# Antibody substitutions at the surface of a FeoA domain protein

The target is a FeoA domain protein from the Terrabacteria group.

Target sequence: MPLSMVSEGSEVEVARITGKTETRKHLENLGFVQGAKVKVLSEVNGDLIVVVKGVRVAIGKDMANKIMI

Starting antibody Fv, numbered sequentially along each chain: VH: EVQLVESGPALVKPTQTLTLTCSFSGFSLSDDNLGLSWIRQPPGKALEWLALIFEFDGDEYITYSSSLKTRLTISKDTSKSQVVLTMTNMDPVDTATYYCARLLHDPDRMAVAFDLWGRGTLVTVSS VL: QPVLTQPPSASGTPGQRVTISCSGSSSNIGSSKVSWYQQVPGTAPKLLIYGNSYRASGVPDRFSGSKSATSASLAISGLQSEDEADYYCAAQDSKNPLSWVFGGGTKLTVL

Computed backbone of the complex, before any changes:
Amino acid sequence: MPLSMVSEGSEVEVARITGKTETRKHLENLGFVQGAKVKVLSEVNGDLIVVVKGVRVAIGKDMANKIMI
Amino acid sequence: EVQLVESGPALVKPTQTLTLTCSFSGFSLSDDNLGLSWIRQPPGKALEWLALIFEFDGDEYITYSSSLKTRLTISKDTSKSQVVLTMTNMDPVDTATYYCARLLHDPDRMAVAFDLWGRGTLVTVSS
Amino acid sequence: QPVLTQPPSASGTPGQRVTISCSGSSSNIGSSKVSWYQQVPGTAPKLLIYGNSYRASGVPDRFSGSKSATSASLAISGLQSEDEADYYCAAQDSKNPLSWVFGGGTKLTVL
Repeated sequence: MPLSMVSEGSEVEVARITGKTETRKHLENLGFVQGAKVKVLSEVNGDLIVVVKGVRVAIGKDMANKIMI
Repeated sequence: EVQLVESGPALVKPTQTLTLTCSFSGFSLSDDNLGLSWIRQPPGKALEWLALIFEFDGDEYITYSSSLKTRLTISKDTSKSQVVLTMTNMDPVDTATYYCARLLHDPDRMAVAFDLWGRGTLVTVSS
Repeated sequence: QPVLTQPPSASGTPGQRVTISCSGSSSNIGSSKVSWYQQVPGTAPKLLIYGNSYRASGVPDRFSGSKSATSASLAISGLQSEDEADYYCAAQDSKNPLSWVFGGGTKLTVL
């Protein structure tokens, strides 16, 4: 399921990234690789705030909808 | 026209297995933003969510009510545009109207809700 | 037992504003978005509000929703006789991902 469906405070594991190759590589460079742990902290101004590889990252809805867990 | 229609027995005896079918039309469960859920309502009481099935990017996802998961099985038959719920070991407390409801995912708002409901089917469990 | 707490009843006169509360916990309303459903007696529920505050298609703008911490509220302004119905809040439960909990329902009477 996409990360955008996950409740705040949840910790999940990345299964795969969907979408075009450029989008997948961008998200992978941010740390969203298969097996990576992601914690959903909050939603601010339409962006999802998460922790991946110990780093806080803001991702928009388009990117959150491409991260499968 | 988008429709959901529940079907199944009106009367079930205690201990029997209930099988309910939701026939849907006007949309596809292969749409990543759509799922199908069962929700029940005992007479004069609150709504209770039972199960969800949806498909996203070719993968099937199924969730159950924690308190009822050992008694529930949900499955889909895309060739017939149907979703089937089975509930084992029926008891008089399971008497309720059973609703089929569509789950809508709004990806722009990152929100989910049950945006379309069938009329429901009353199932009475009695000796 | 419903997980979300709603008042069992509410009332108002035509033209008034009525609010219906929904109280939950950090594991449901505190961590997920709220939806509201209207059920006219003898009929199926109908979606009114989702994502805390967004109206479903075809729902009049006199219906509004809000959320603060572990509570949510449905407001109905310009109350009309056809608003007489049962109202349910719902939220996901973070303890069981992609599961839902409902409120006990509020019977709204239009005097």

All structures and outcomes here are computed, so the verdicts reflect predicted interface scores and not affinity measurements.

## Around the target's N-terminus

Heavy-chain F54 rests on the target's M1 and M5, while light-chain S32 grazes its S7. What does heavy-chain F54→N + light-chain S32→P do?

Prediction: The mutant is about level by the score, and the starting design remains the incumbent. N54 only brushes M5, and P32 stays marginal. Contacts with the target's K61 and E8 disappear while others form at M5 and S10, so the changes may offset each other.

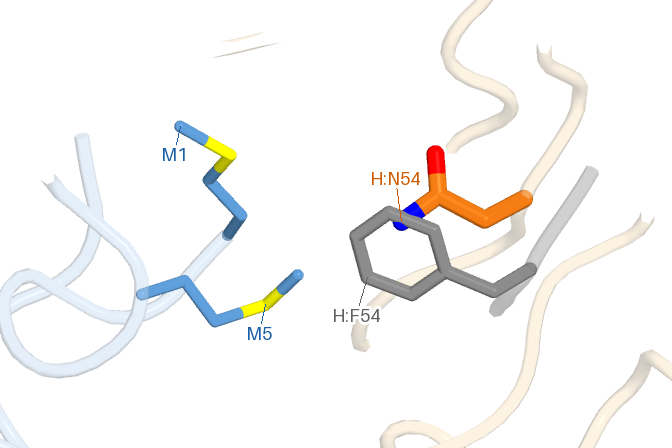
Heavy-chain F54→N near target M1 and M5, with the old side chain gray, the new one orange and target residues blue. Each close-up shows one of several predicted models, with close polar atoms joined by dashes; the description keeps to bonds found in a majority of the models.

In CDR-H3, heavy-chain H105 lies against the target's M5, which heavy-chain V112 hardly reaches. How does H105→F + V112→F fare?

Prediction: It is far superior by the score and becomes the incumbent. Both phenylalanines contact M5, and F105 also covers the target's S4, although heavy-chain D57 loses a backbone hydrogen bond to target R16. Large nonpolar rings probably bury the methionine better, but this pairing cannot divide the credit.

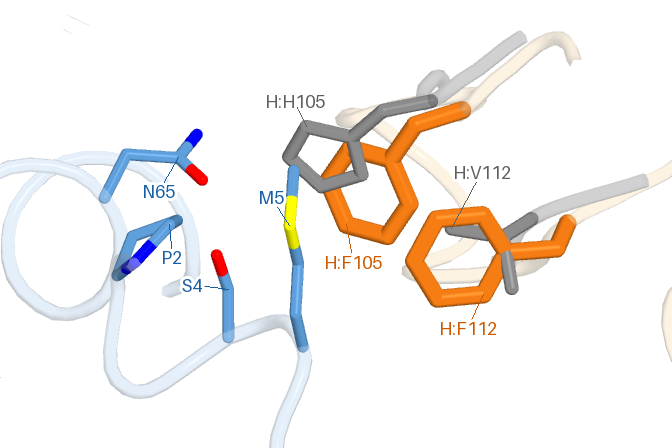
Heavy-chain H105→F + V112→F with target P2, S4, M5 and N65.

Light-chain P97, in CDR-L3, has no lasting contact with the target. What comes of P97→R?

Prediction: This mutant is superior by the score, and R97 is carried forward. It packs against the target's M1. No salt bridge appears, so the benefit may come from the reach of arginine's hydrocarbon stem.

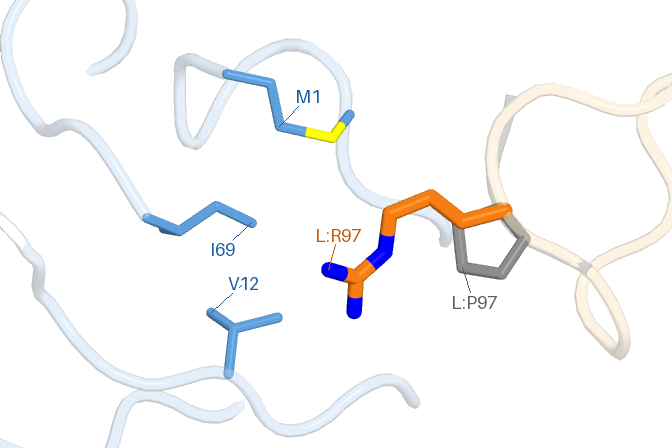
Light-chain P97→R with target M1, V12 and I69.

## The charged flanks

In CDR-L1, light-chain S32 skims the target's S7, and light-chain K33 forms a salt bridge with its E43. What happens with S32→R + K33→R?

Prediction: The pair is far inferior by the score and is dropped. The complex can no longer be modelled with confidence. Position 33 keeps its charge, so crowding by two bulky neighbours is one possibility, but there are no reliable contacts to check.

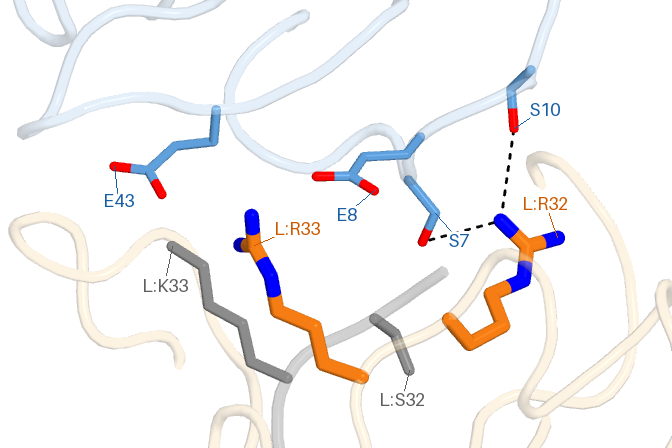
Light-chain S32→R + K33→R with target S7, E8, S10 and E43.

Heavy-chain D57, in CDR-H2, pairs with the target's R16, while heavy-chain F105 covers its S4 and M5. What about D57→P + F105→G?

Prediction: By the score, this is far inferior to the incumbent. P57 makes a backbone hydrogen bond to R16 and touches the target's M68, but the salt bridge is gone. G105 scarcely meets M5, and heavy-chain F54 loses it too. Either the missing charge or the missing ring could be responsible.

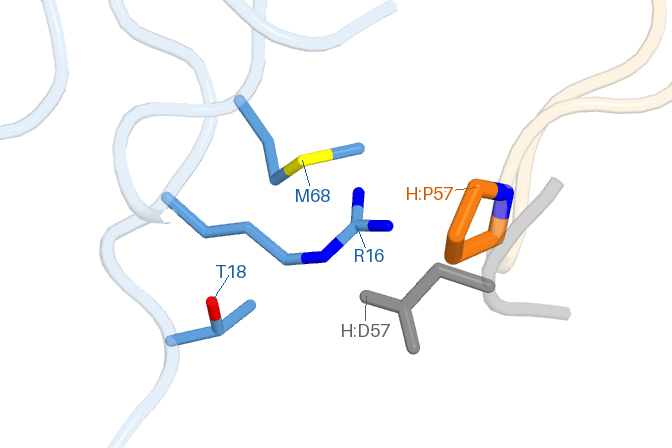
Heavy-chain D57→P with target R16, T18 and M68.

## The two methionines and their surroundings

Heavy-chain Y61 packs against the target's M1 and hydrogen-bonds to its backbone, and light-chain L98 touches the same residue. How does heavy-chain Y61→V + light-chain L98→I compare?

Prediction: The mutant is far inferior by the score. I98 still meets M1, but V61 has no stable contact. Valine lacks tyrosine's reach and hydroxyl, making it the likelier cause, though neither substitution is tested alone.

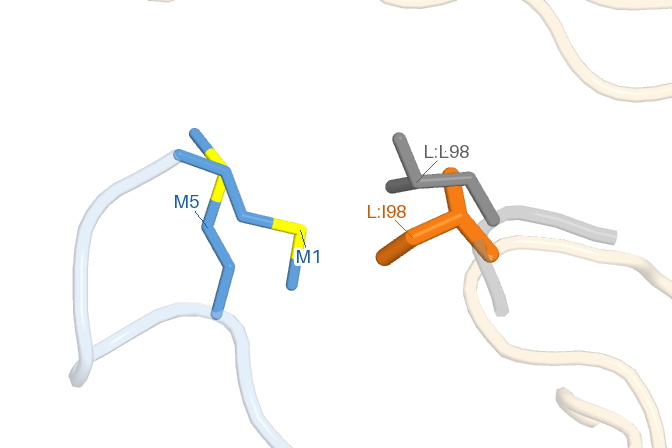
Light-chain L98→I with target M1 and M5.

In the incumbent, heavy-chain F54 leans on the target's M5. What does F54→L change?

Prediction: The two are comparable by the score, so F54 stays. Leucine keeps the M5 contact, suggesting that an aliphatic side chain can do this job as well as a ring.

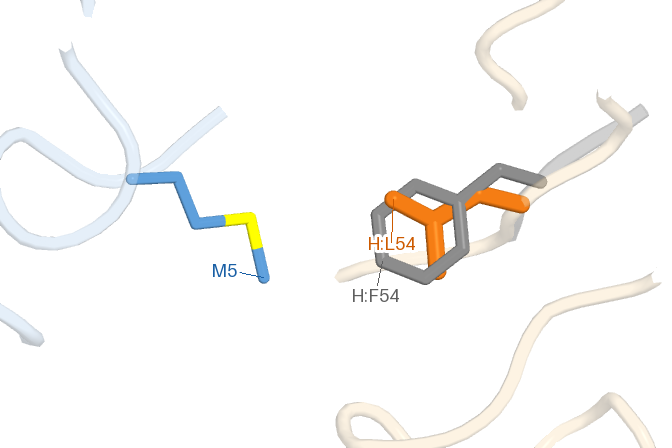
Heavy-chain F54→L beside target M5.

Heavy-chain M110 spans the target's S4, E43, L48 and K61. Heavy-chain D57 and light-chain K33 form salt bridges with its R16 and E43, respectively. What follows from heavy-chain D57→M + heavy-chain M110→N + light-chain K33→Y?

Prediction: This combination is far inferior by the score, with no trustworthy binding arrangement. It removes two charged partners and makes a broad nonpolar contact residue shorter and polar. Any of these could matter.

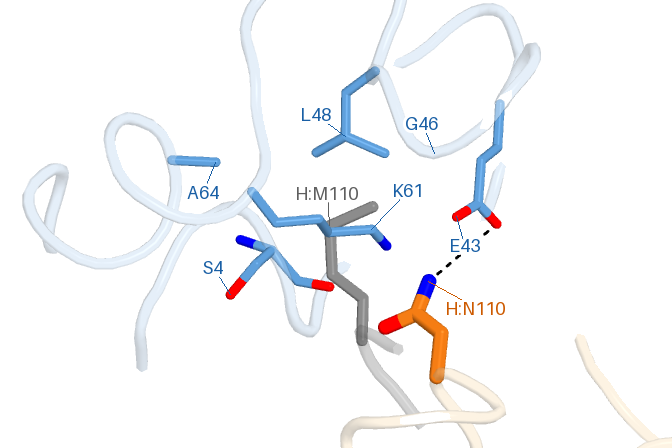
Heavy-chain M110→N with target S4, E43, G46, L48, K61 and A64.

## CDR-H2 and CDR-H3

Heavy-chain E55 makes no persistent contact with the target. What is the effect of E55→V?

Prediction: It is inferior by the score and is set aside. V55 makes no steady contact either, so the contacts leave this result unexplained.

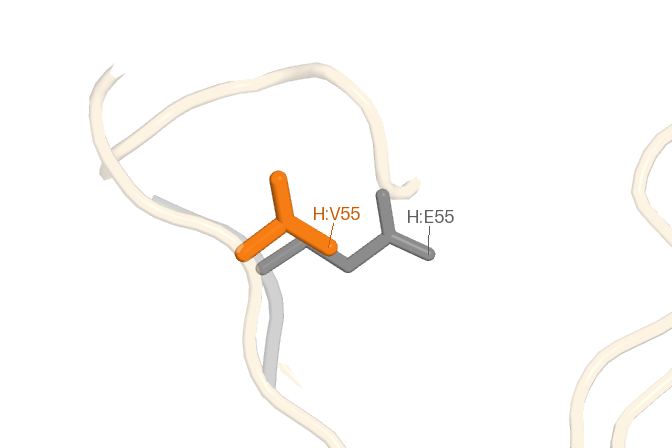
Heavy-chain E55→V, with no target residue close enough to draw.

Heavy-chain F54 touches the target's M5, E55 sits clear, and F56 lies on the target's P2 and M5. How does heavy-chain F54→L + E55→V + F56→Y perform?

Prediction: Superior by the score, this mutant brings all three substitutions into the incumbent. L54 holds M5, and V55 remains clear. Y56 keeps the old contacts, adds the target's M68 and hydrogen-bonds to the backbone of its N65. Heavy-chain D57 also reaches M68. Since neither of the other substitutions helps alone, tyrosine is the likely contributor, though the three may act together.

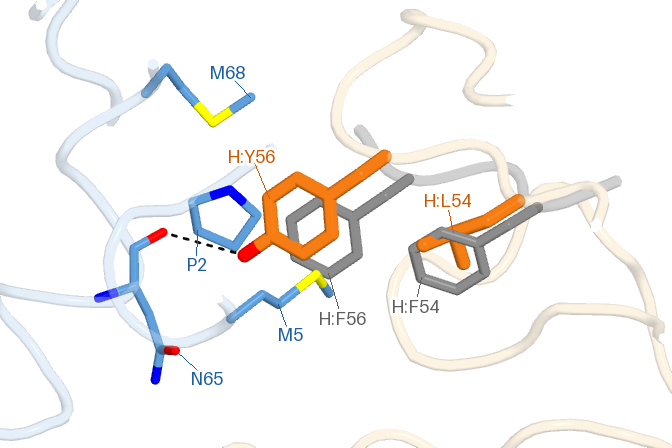
Heavy-chain F54→L + F56→Y with target P2, M5, N65 and M68.

Heavy-chain D59 forms a salt bridge with the target's R16, heavy-chain F105 covers its S4 and M5, and light-chain G30 grazes its E8. Where does heavy-chain D59→E + heavy-chain F105→H + light-chain G30→R land?

Prediction: It comes out inferior by the score. E59 keeps the bridge and R30 stays peripheral, but H105 retains only M5. Heavy-chain D57 also loses M68 and its backbone bond to R16. Poorer packing at 105 is a plausible contributor.

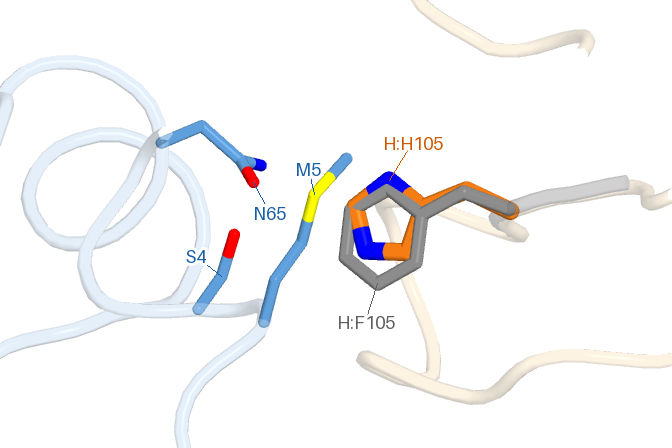
Heavy-chain F105→H with target S4, M5 and N65.

Heavy-chain D108 touches the target's K61 and sits near the like-charged D62 of the target, while heavy-chain F112 packs on its M5. What does D108→E + F112→Y bring?

Prediction: The result is far inferior by the score. E108 gains a salt bridge and a backbone hydrogen bond with K61, and Y112 bonds to the M5 backbone. However, heavy-chain L54 loses M5, and heavy-chain Y56 and D57 lose their hydrogen bonds to N65 and R16. The new bonds may come at the expense of CDR-H2's fit.

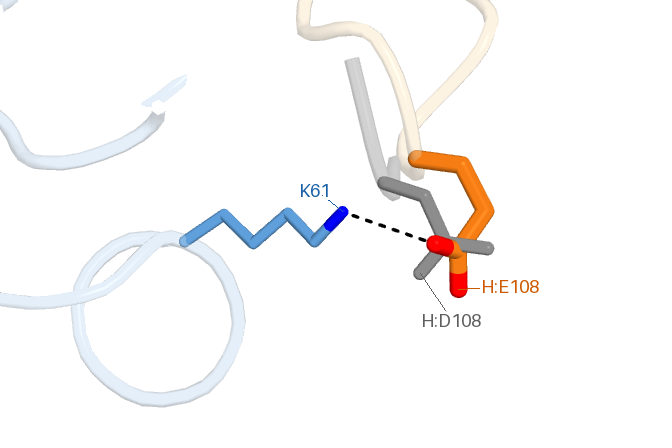
Heavy-chain D108→E beside target K61.

Heavy-chain F105 lies over the target's S4 and M5. What does F105→H do by itself?

Prediction: The mutant is far inferior by the score, so F105 stays. Histidine touches both residues, yet the hydrogen bonds from heavy-chain Y56 to target N65 and heavy-chain D57 to target R16 vanish. A smaller, more polar ring probably suits this methionine surface less well. The contacts do not explain why the earlier triple mutant containing it suffers less.

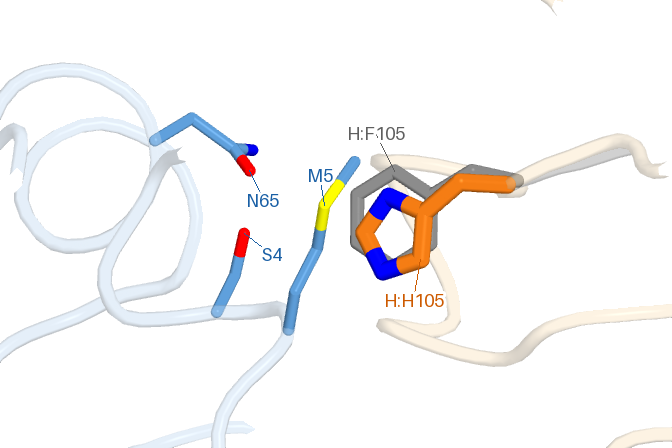
The single substitution heavy-chain F105→H with target S4, M5 and N65.

Heavy-chain Y56 contacts the target's P2, M5, N65 and M68, D59 pairs with its R16, and F105 covers its S4 and M5. How does heavy-chain Y56→M + D59→E + F105→L turn out?

Prediction: It is far inferior by the score, and its placement on the target is uncertain. Losing two rings beside M5 may be the problem, but the three effects cannot be separated.

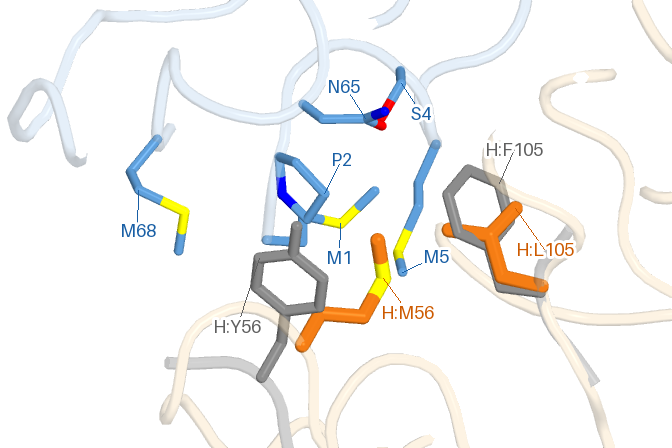
Heavy-chain Y56→M + F105→L, overlaid on the incumbent's pose, with target M1, P2, S4, M5, N65 and M68.

Heavy-chain L54 sits against the target's M5. What happens with L54→A?

Prediction: Alanine is inferior by the score. It has no steady contact, and heavy-chain Y56 moves toward the target's M1, giving up P2, M68 and the N65 bond. Phenylalanine, leucine and, in an earlier pairing, asparagine are tolerated here, so side-chain bulk may help position the loop.

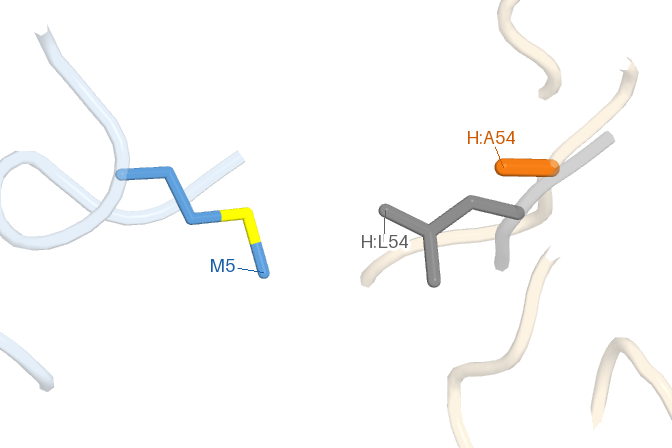
Heavy-chain L54→A near target M5.

Heavy-chain Y56 packs against the target's P2, M5 and M68 and bonds to its N65 backbone. How does Y56→H compare?

Prediction: They are roughly tied by the score, and Y56 is retained. Histidine keeps all three packing contacts without the hydrogen bond. This suggests that the ring's placement matters more than that bond.

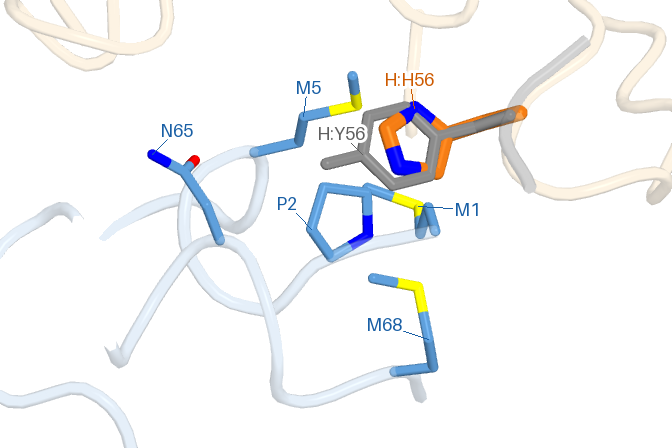
Heavy-chain Y56→H with target M1, P2, M5, N65 and M68.

## The rim and the light-chain loops

Heavy-chain D57 holds the target's R16 through a salt bridge and a backbone hydrogen bond, and touches its M68. Light-chain G30 skims the target's E8. What comes of heavy-chain D57→F + light-chain G30→A?

Prediction: This pair is inferior by the score. F57 keeps the backbone bond and trades M68 for the target's T18, but cannot form the salt bridge. With A30 still peripheral, the lost charge is the likelier explanation.

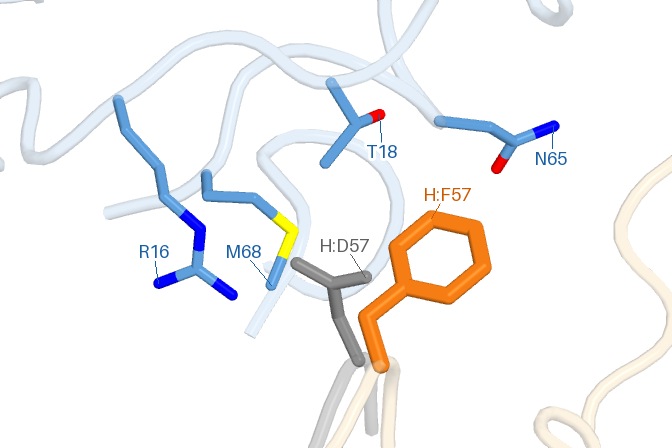
Heavy-chain D57→F with target R16, T18, N65 and M68.

Light-chain Q92 lightly brushes the target's M5 and S7, and light-chain R97 rests on its M1. What does Q92→R + R97→L do?

Prediction: The incumbent holds, as the mutant is inferior by the score. R92 bonds to the M5 backbone and L97 still meets M1, but heavy-chain P107 loses its backbone hydrogen bond to the target's N65. A shift in fit is possible, and neither substitution can be singled out.

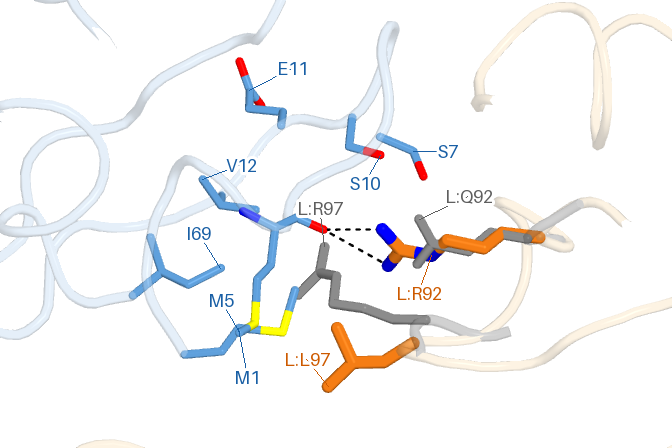
Light-chain Q92→R + R97→L with target M1, M5, S7, S10, E11, V12 and I69.

## What this target wants

The best design carries heavy-chain F54→L + E55→V + F56→Y + H105→F + V112→F and light-chain P97→R. It is far superior to the start by the score, with a confidently predicted interface.

Final sequence: VH: EVQLVESGPALVKPTQTLTLTCSFSGFSLSDDNLGLSWIRQPPGKALEWLALILVYDGDEYITYSSSLKTRLTISKDTSKSQVVLTMTNMDPVDTATYYCARLLFDPDRMAFAFDLWGRGTLVTVSS VL: QPVLTQPPSASGTPGQRVTISCSGSSSNIGSSKVSWYQQVPGTAPKLLIYGNSYRASGVPDRFSGSKSATSASLAISGLQSEDEADYYCAAQDSKNRLSWVFGGGTKLTVL

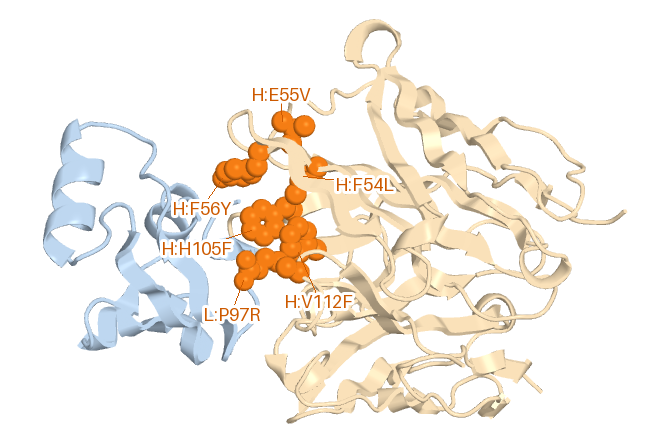
The final complex, with the target pale blue, the binder pale orange and side chains that differ from the start as orange spheres.

The predictions favor enclosing the target's two N-terminal methionines. Around M5, that means phenylalanines at heavy-chain 105 and 112, with the strongest evidence for 105. Heavy-chain 54 suits leucine or phenylalanine, and heavy-chain 56 suits tyrosine or histidine. The target's M1 is covered by heavy-chain Y61 and light-chain R97 and L98.

Around this core, the predictions favor keeping heavy-chain D57 and D59 opposite the target's R16, light-chain K33 opposite its E43, and heavy-chain M110 across its S4, E43, L48 and K61. These preferences are less certain because they come from combined substitutions. Backbone hydrogen bonds from heavy-chain P107 to target N65 and light-chain S31 to target E8 complete the modelled interface.

The predictions disfavor histidine at heavy-chain 105, alanine at heavy-chain 54, and combinations that remove the salt bridges, heavy-chain Y61 or the rings around M5. They also caution against adding polar bonds that disturb the existing fit.